Designing a minibinder against a DUF309 domain-containing protein

This site asks a binder to cover aromatic and aliphatic side chains while accommodating the histidines and charged groups among them, which are costly to take out of water. It lies on a largely helical surface of a DUF309 domain-containing protein from Verrucomicrobiota. All structures and outcomes here come from a structural model and, though plausible, have not been verified by measurement.

Target sequence: MSDKKERMRAFAATFSDSGRWDPRYWGYFITFNQGRYFEAHDVLEDLWLECRKQRMDTFYKALIQLAGVFVHLQKQRLRPARALMDLSQGYLHAHGTMVEGLSLGPVHALLDQWRVRIAGLESLDFHQYPPPRLLMPEQGLDV

Starting binder, 69 residues: MSAKEELKKEYLEKLRKKKESANPEDAKLYDIALRFFEKTDPDKVSFFFLHGDDPKDLGDMVLDEIKNQ

Co-folded model of the target and the binder:
Amino acid sequence: MSDKKERMRAFAATFSDSGRWDPRYWGYFITFNQGRYFEAHDVLEDLWLECRKQRMDTFYKALIQLAGVFVHLQKQRLRPARALMDLSQGYLHAHGTMVEGLSLGPVHALLDQWRVRIAGLESLDFHQYPPPRLLMPEQGLDV
Amino acid sequence: MSAKEELKKEYLEKLRKKKESANPEDAKLYDIALRFFEKTDPDKVSFFFLHGDDPKDLGDMVLDEIKNQ
């Protein structure tokens, strides 16, 4: 077992309040909302690798890509960020309005907001904007 | 083979196929990326796997990664 895999499992274990959700899924949202986009990408990728070619494949992939958008924006890579927005949102559209306790409407709105925000720009001061926020997945009864 | 090593292998094969059908300029960009990724930790390569495969974007990302070593 690699040291990186062991470190990822230890990181995931710190999300003890995950409730009904896999700690890697829950931890993605906490870590994303802390502005730690590369770590959010990594922790959910660990879960996604167990689920490739299954029902949740493209949903987790879309969230991983969403974190990747903000990794690129922090690095001033606007073209790759725009491309990832399109890929992520395309996968999210296939999942309807609610999946794994997450309402997707606010996620679509976040992507739309940032797409407009960066449209036509050649440079971005990422820190002039409030950081993006995602709602936590619901822990109660699923609807 | 670990899941990330399998992703790296899968990604390299995809890029090799793209290089074969690309015009000469794009083929050079794919080749730069392939040479970099072949020497690169699978964990680091996996970040690129989920991106689009536009050769200019890929080339720019790889060169930026090399610059920041």

Each mutant is made from, and compared with, the template, meaning the best design so far. Substitutions are always in the binder.

Mutant 1. Q: What does Leu50Phe do in helix 3? A: Predicted binding is improved. Leucine lies against target Trp48, Lys61 and Ile64, with a backbone hydrogen bond to Gln65. Phenylalanine keeps these and also reaches target His41 and Glu45, so the ring probably fills the space more completely. Phe50 is carried forward.

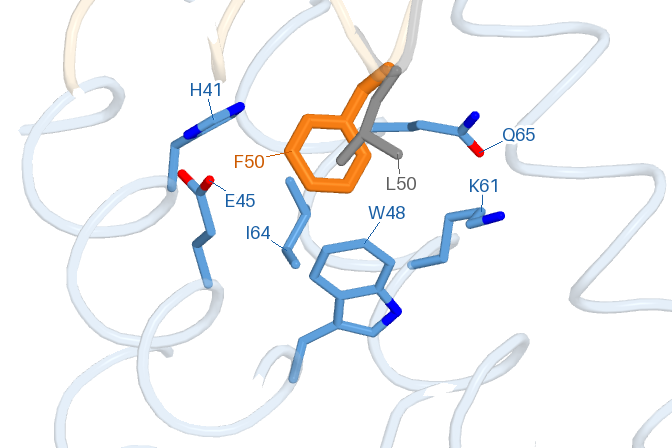
Leu50Phe, with the old side chain gray, the new one orange, and target His41, Glu45, Trp48, Lys61, Ile64 and Gln65 blue. Throughout, dashed lines are the polar contacts of just the one model drawn; the text follows the consensus of the predictions, so the two can differ.

Mutant 2. Q: How does His51Gln fare in the adjoining loop? A: It ranks higher and joins the template. Glutamine preserves the hydrogen bond to target His72 and the contact with Leu84, but no longer presses against His72. Binder Asp57 also settles against target Arg79. A flexible amide may supply the bond with less crowding than a ring.

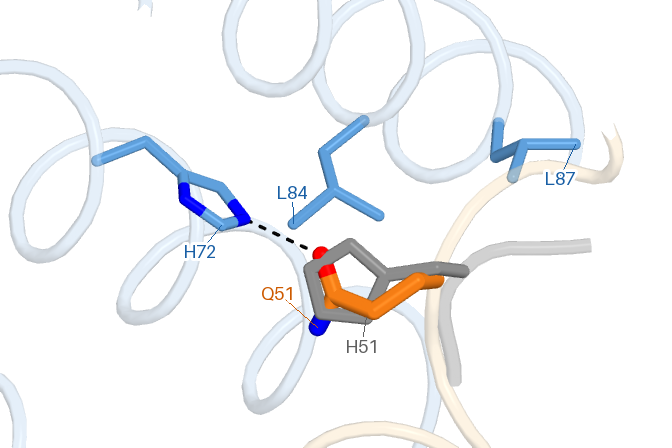
His51Gln beside target His72, Leu84 and Leu87.

Mutant 3. Q: What follows from Leu7Phe/Met61Phe, in helices 1 and 4? A: The pair comes out far behind in the prediction. Binder Phe7 adds target Leu49 and Arg52 to the existing Trp48 contact, while binder Phe61 keeps target Pro80 but loses His72 and Arg77. Rigid rings may fit poorly, though neither substitution can be blamed separately.

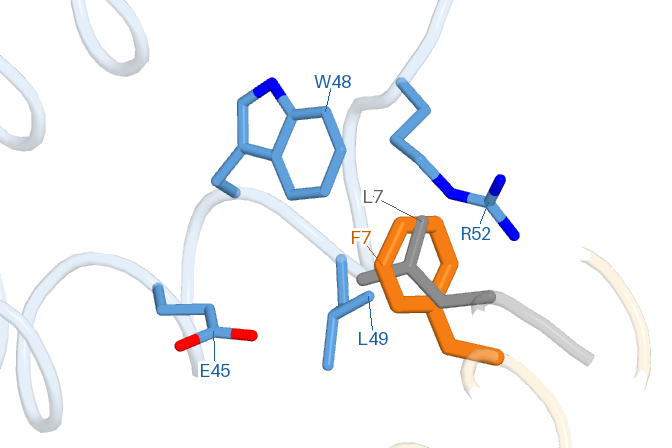
Leu7Phe with target Glu45, Trp48, Leu49 and Arg52.

Mutant 4. Q: How does the loop respond to Gln51Phe? A: Predicted binding is greatly reduced. The ring touches target His72, Pro80 and Leu84 but cannot hydrogen-bond to His72 as glutamine and histidine do. That bond appears to be worth more than extra nonpolar contact.

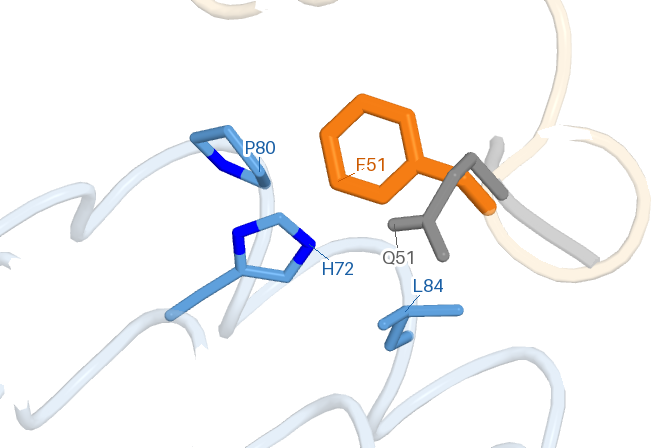
Gln51Phe among target His72, Pro80 and Leu84.

Mutant 5. Q: What is the effect of Glu65Ser in helix 4? A: The mutant ranks far lower. Glutamate forms a salt bridge with target Arg77, whereas short, neutral serine finds no lasting partner. The binder shifts, and its Glu10 loses a bridge to target Arg52, suggesting that the Arg77 pairing helps set the orientation.

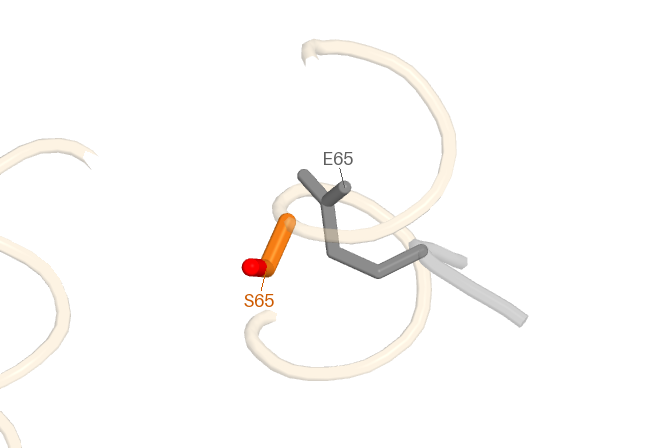
Glu65Ser, with the old binder laid onto the new pose and no target residue near enough to draw.

Mutant 6. Q: What happens with Ser46Tyr in helix 3? A: It underperforms badly in silico. Serine hydrogen-bonds to target Glu45. Tyrosine bonds to target Lys4 and Asp42 instead, and lies against them, His41 and Glu45. The wider contact does not explain the drop, though burying charged groups under a bulky ring could be costly.

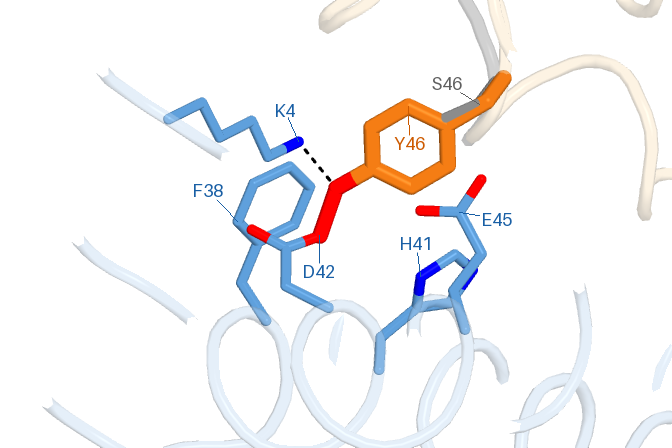
Ser46Tyr with target Lys4, Phe38, His41, Asp42 and Glu45.

Mutant 7. Q: Where does Asp43Asn/Asp64His, in helices 3 and 4, place? A: It ranks far below the template. Binder Asn43 stays against target Lys4, with a backbone hydrogen bond. Binder His64 trades a salt bridge to target Arg77 for a hydrogen bond and contact with Lys75 and Arg77. The binder moves, and its Phe47 leaves target Phe38 and His41. Lost negative charge may be responsible, but the substitutions are not tested separately.

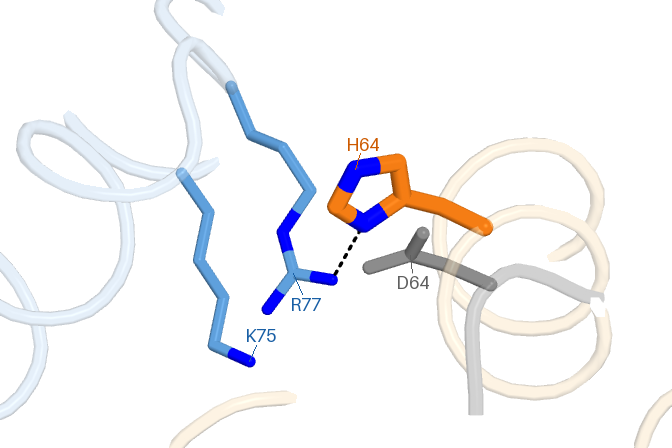
Asp64His beside target Lys75 and Arg77.

Mutant 8. Q: What does Asp43Trp do? A: Predicted binding is essentially unchanged, and Asp43 stays. Tryptophan extends the contact from target Lys4 to Lys5 and Met8. Perhaps the added surface only offsets the loss of an acid near lysines.

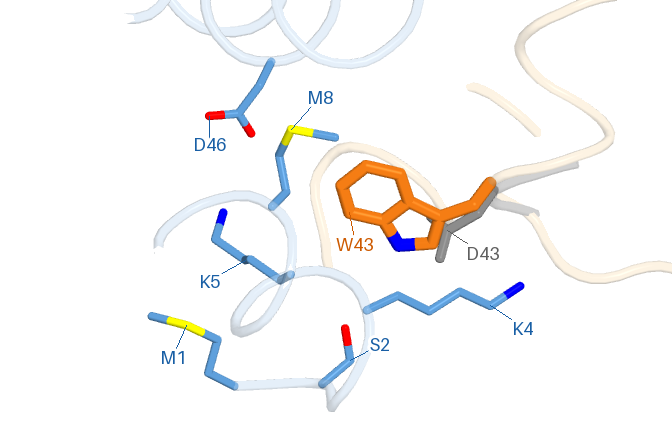
Asp43Trp near target Met1, Ser2, Lys4, Lys5, Met8 and Asp46.

Mutant 9. Q: How does Ala3Lys fare in helix 1? A: It ranks about level with the template and is not kept. Both side chains touch only target Leu49, so the added length and charge probably face solvent.

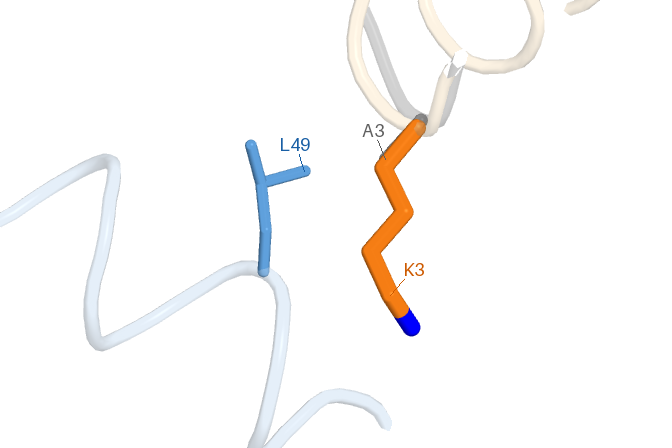
Ala3Lys next to target Leu49.

Mutant 10. Q: What comes of reversing a charge in helix 1 with Lys4Glu? A: The prediction hardly moves, and lysine is retained. Binder Lys4 pairs with target Glu45 but sits near the target's own Lys4. Glutamate removes both the attraction and the repulsion, which may cancel, and still touches target Leu49.

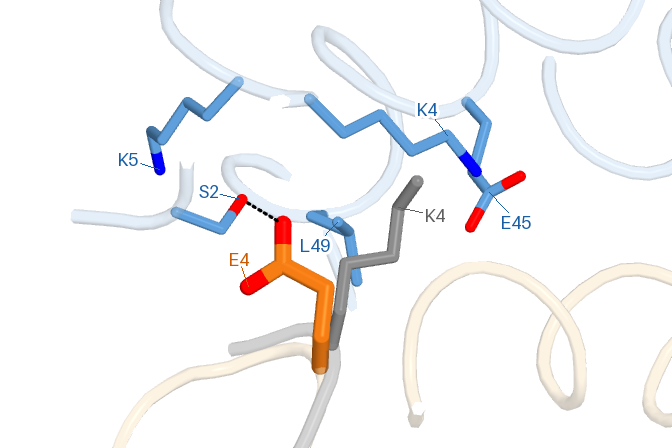
Lys4Glu with target Ser2, Lys4, Lys5, Glu45 and Leu49.

Mutant 11. Q: What about Phe47Leu/Glu65Arg, in helices 3 and 4? A: Predicted binding is sharply reduced. Binder Phe47 nestles among target Phe38, His41, Val71 and His72, of which leucine reaches only His72. Binder Arg65 forfeits the salt bridge to target Arg77 and finds no replacement. Both losses plausibly contribute.

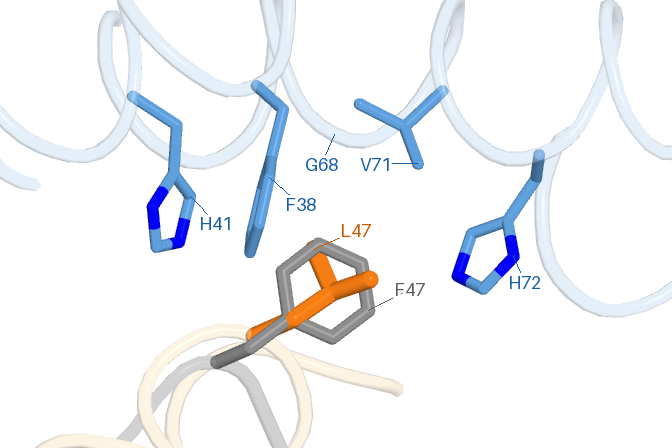
Phe47Leu with target Phe38, His41, Gly68, Val71 and His72.

Mutant 12. Q: What does adding a hydroxyl through Phe47Tyr do? A: The mutant comes out behind in the prediction. Tyrosine holds target Phe38 and His41 but lets go of Val71 and His72. The polar hydroxyl may keep the ring from seating as phenylalanine does.

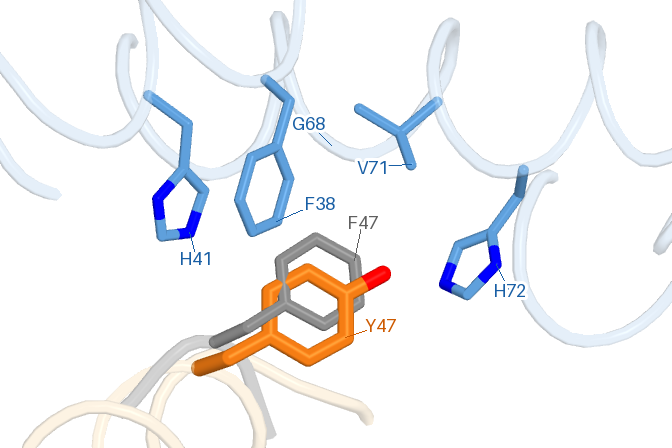
Phe47Tyr with target Phe38, His41, Gly68, Val71 and His72.

Mutant 13. Q: How does Leu7Val/Gly59Ala, in helices 1 and 4, compare? A: It outperforms the template in silico, and both substitutions are kept. Valine retains target Trp48 and adds Arg52, while binder Glu6 and Glu10 gain salt bridges to target Arg52 and Lys53, respectively. Neither residue at binder position 59 has a persistent target contact, although alanine generally stabilizes helices. This mutant alone cannot divide the credit.

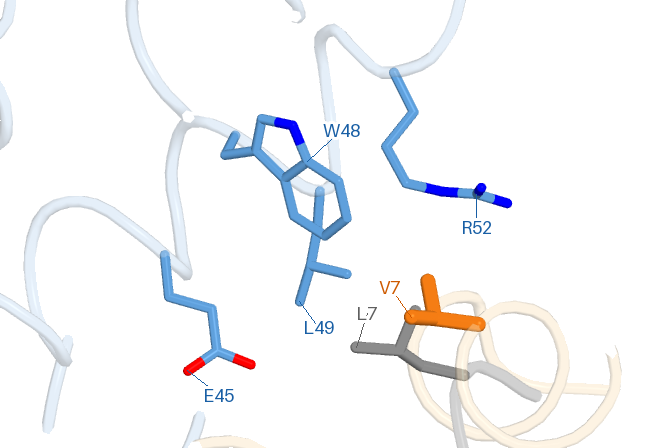
Leu7Val with target Glu45, Trp48, Leu49 and Arg52.

Mutant 14. Q: What is the result of Phe47Ala? A: It ranks lower. A methyl group reaches none of the ring's target partners, Phe38, His41, Val71 and His72, and presumably leaves their pocket empty.

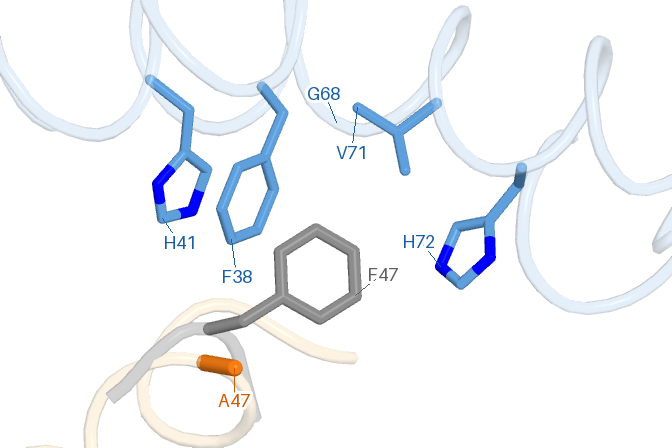
Phe47Ala with target Phe38, His41, Gly68, Val71 and His72.

Mutant 15. Q: How does helix 1 take Glu10Arg? A: The mutant falls far behind in the prediction. Salt bridges to target Arg52 and Lys53 give way to a positive charge close to Lys53. Turning attraction into repulsion is the likely cause.

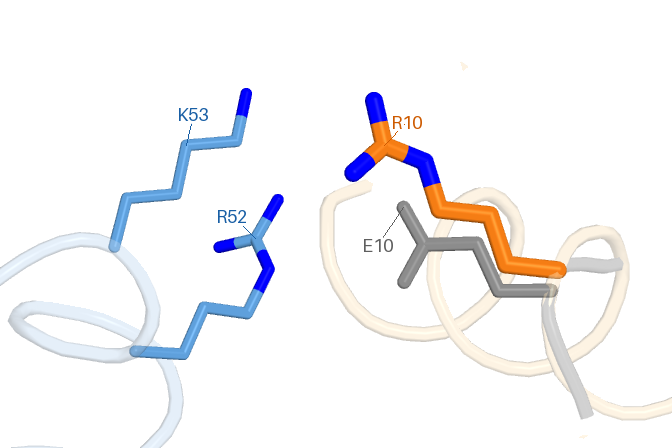
Glu10Arg beside target Arg52 and Lys53.

Mutant 16. Q: What happens when Val7Leu restores the original side chain? A: Predicted binding is reduced. Leucine touches target Trp48 and Leu49 instead of Trp48 and Arg52. The binder repositions, its Glu6 losing the bridge to target Arg52 and its Glu10 the bridge to target Lys53. Since binder Ala59 remains, valine itself matters, perhaps because its compactness lets those charges meet.

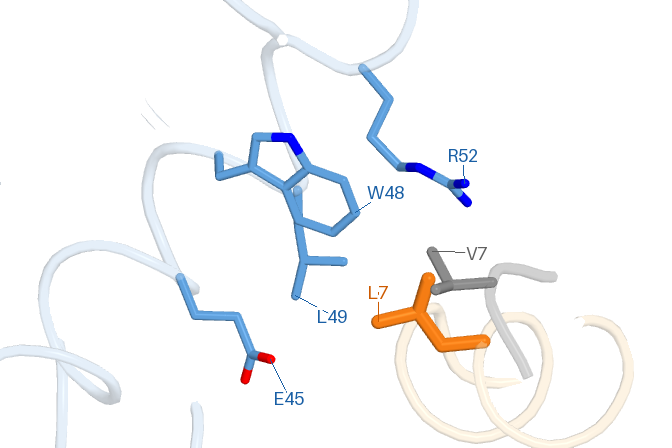
Val7Leu with target Glu45, Trp48, Leu49 and Arg52.

Mutant 17. Q: How does Phe47Leu do on its own? A: It underperforms in silico. Leucine again keeps target His72 and loses Phe38, His41 and Val71. Being hydrophobic seems insufficient without the ring's reach and shape.

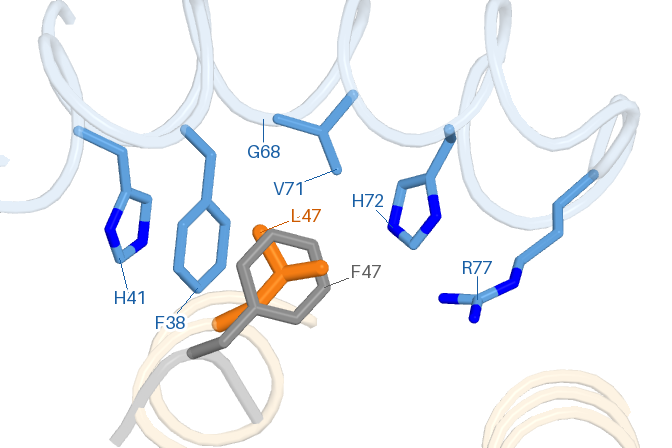
Phe47Leu with target Phe38, His41, Gly68, Val71, His72 and Arg77.

Mutant 18. Q: What does Asp64Pro do in helix 4? A: It ranks below the template. The salt bridge to target Arg77 disappears with nothing in its place, the binder shifts, and its Phe47 parts from target Phe38. Besides removing the charge, proline may disturb the helix.

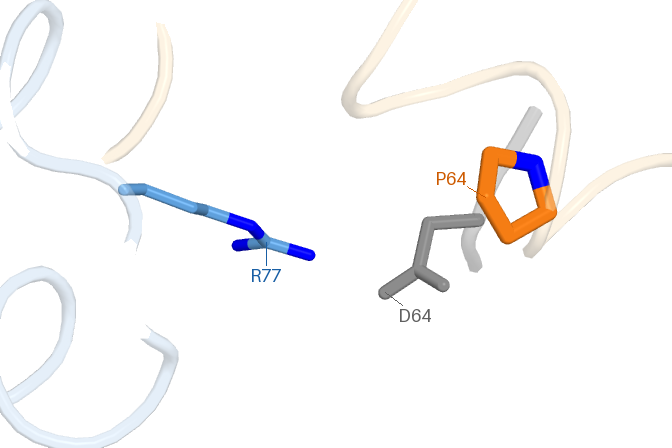
Asp64Pro near target Arg77.

The best design overall is mutant 13, which carries Leu7Val/Leu50Phe/His51Gln/Gly59Ala. It ranks far higher than the starting binder, and its interface is predicted with confidence.

Final sequence: MSAKEEVKKEYLEKLRKKKESANPEDAKLYDIALRFFEKTDPDKVSFFFFQGDDPKDLADMVLDEIKNQ

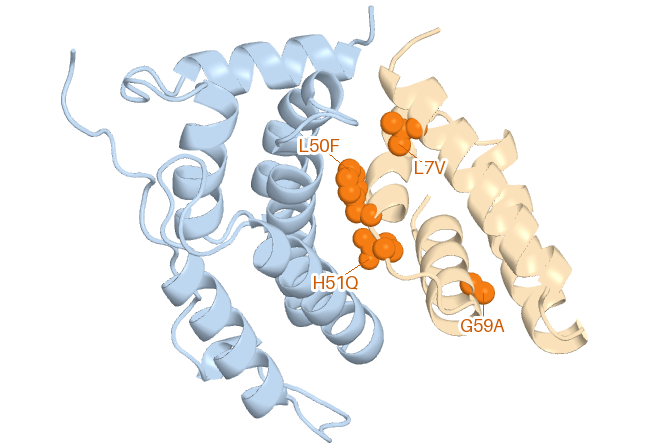
The final complex, with the target pale blue, the binder pale orange and the side chains that differ from the start as orange spheres.

The predictions favor a binder with phenylalanines at positions 47 and 50, the first among target Phe38, His41, Val71 and His72, the second against target Trp48 and its neighbors. Beside them, modest polar side chains are preferred: binder Ser46 hydrogen-bonds to target Glu45, and binder Gln51 to target His72. Compact valine suits binder position 7, against target Trp48 and Arg52.

Around this core, the predictions favor acids facing the target's basic residues. Binder Glu6 and Glu10 meet the target's Arg52 and Lys53 patch, and binder Asp64 meets target Arg77. Binder Glu65 also appears worth keeping, although its bridge to Arg77 is seen in an earlier template and not in the final model. Binder Asp54 and Asp57 pair with target Arg79 but are not varied here.

Binder positions 3, 4 and 43 each tolerate a single substitution without predicted gain. The changes to avoid are tyrosine, leucine or alanine at 47, large aromatic rings at 46 or 51 even when they add contacts, a positive charge at 10, proline at 64, and loss of the acid at 65.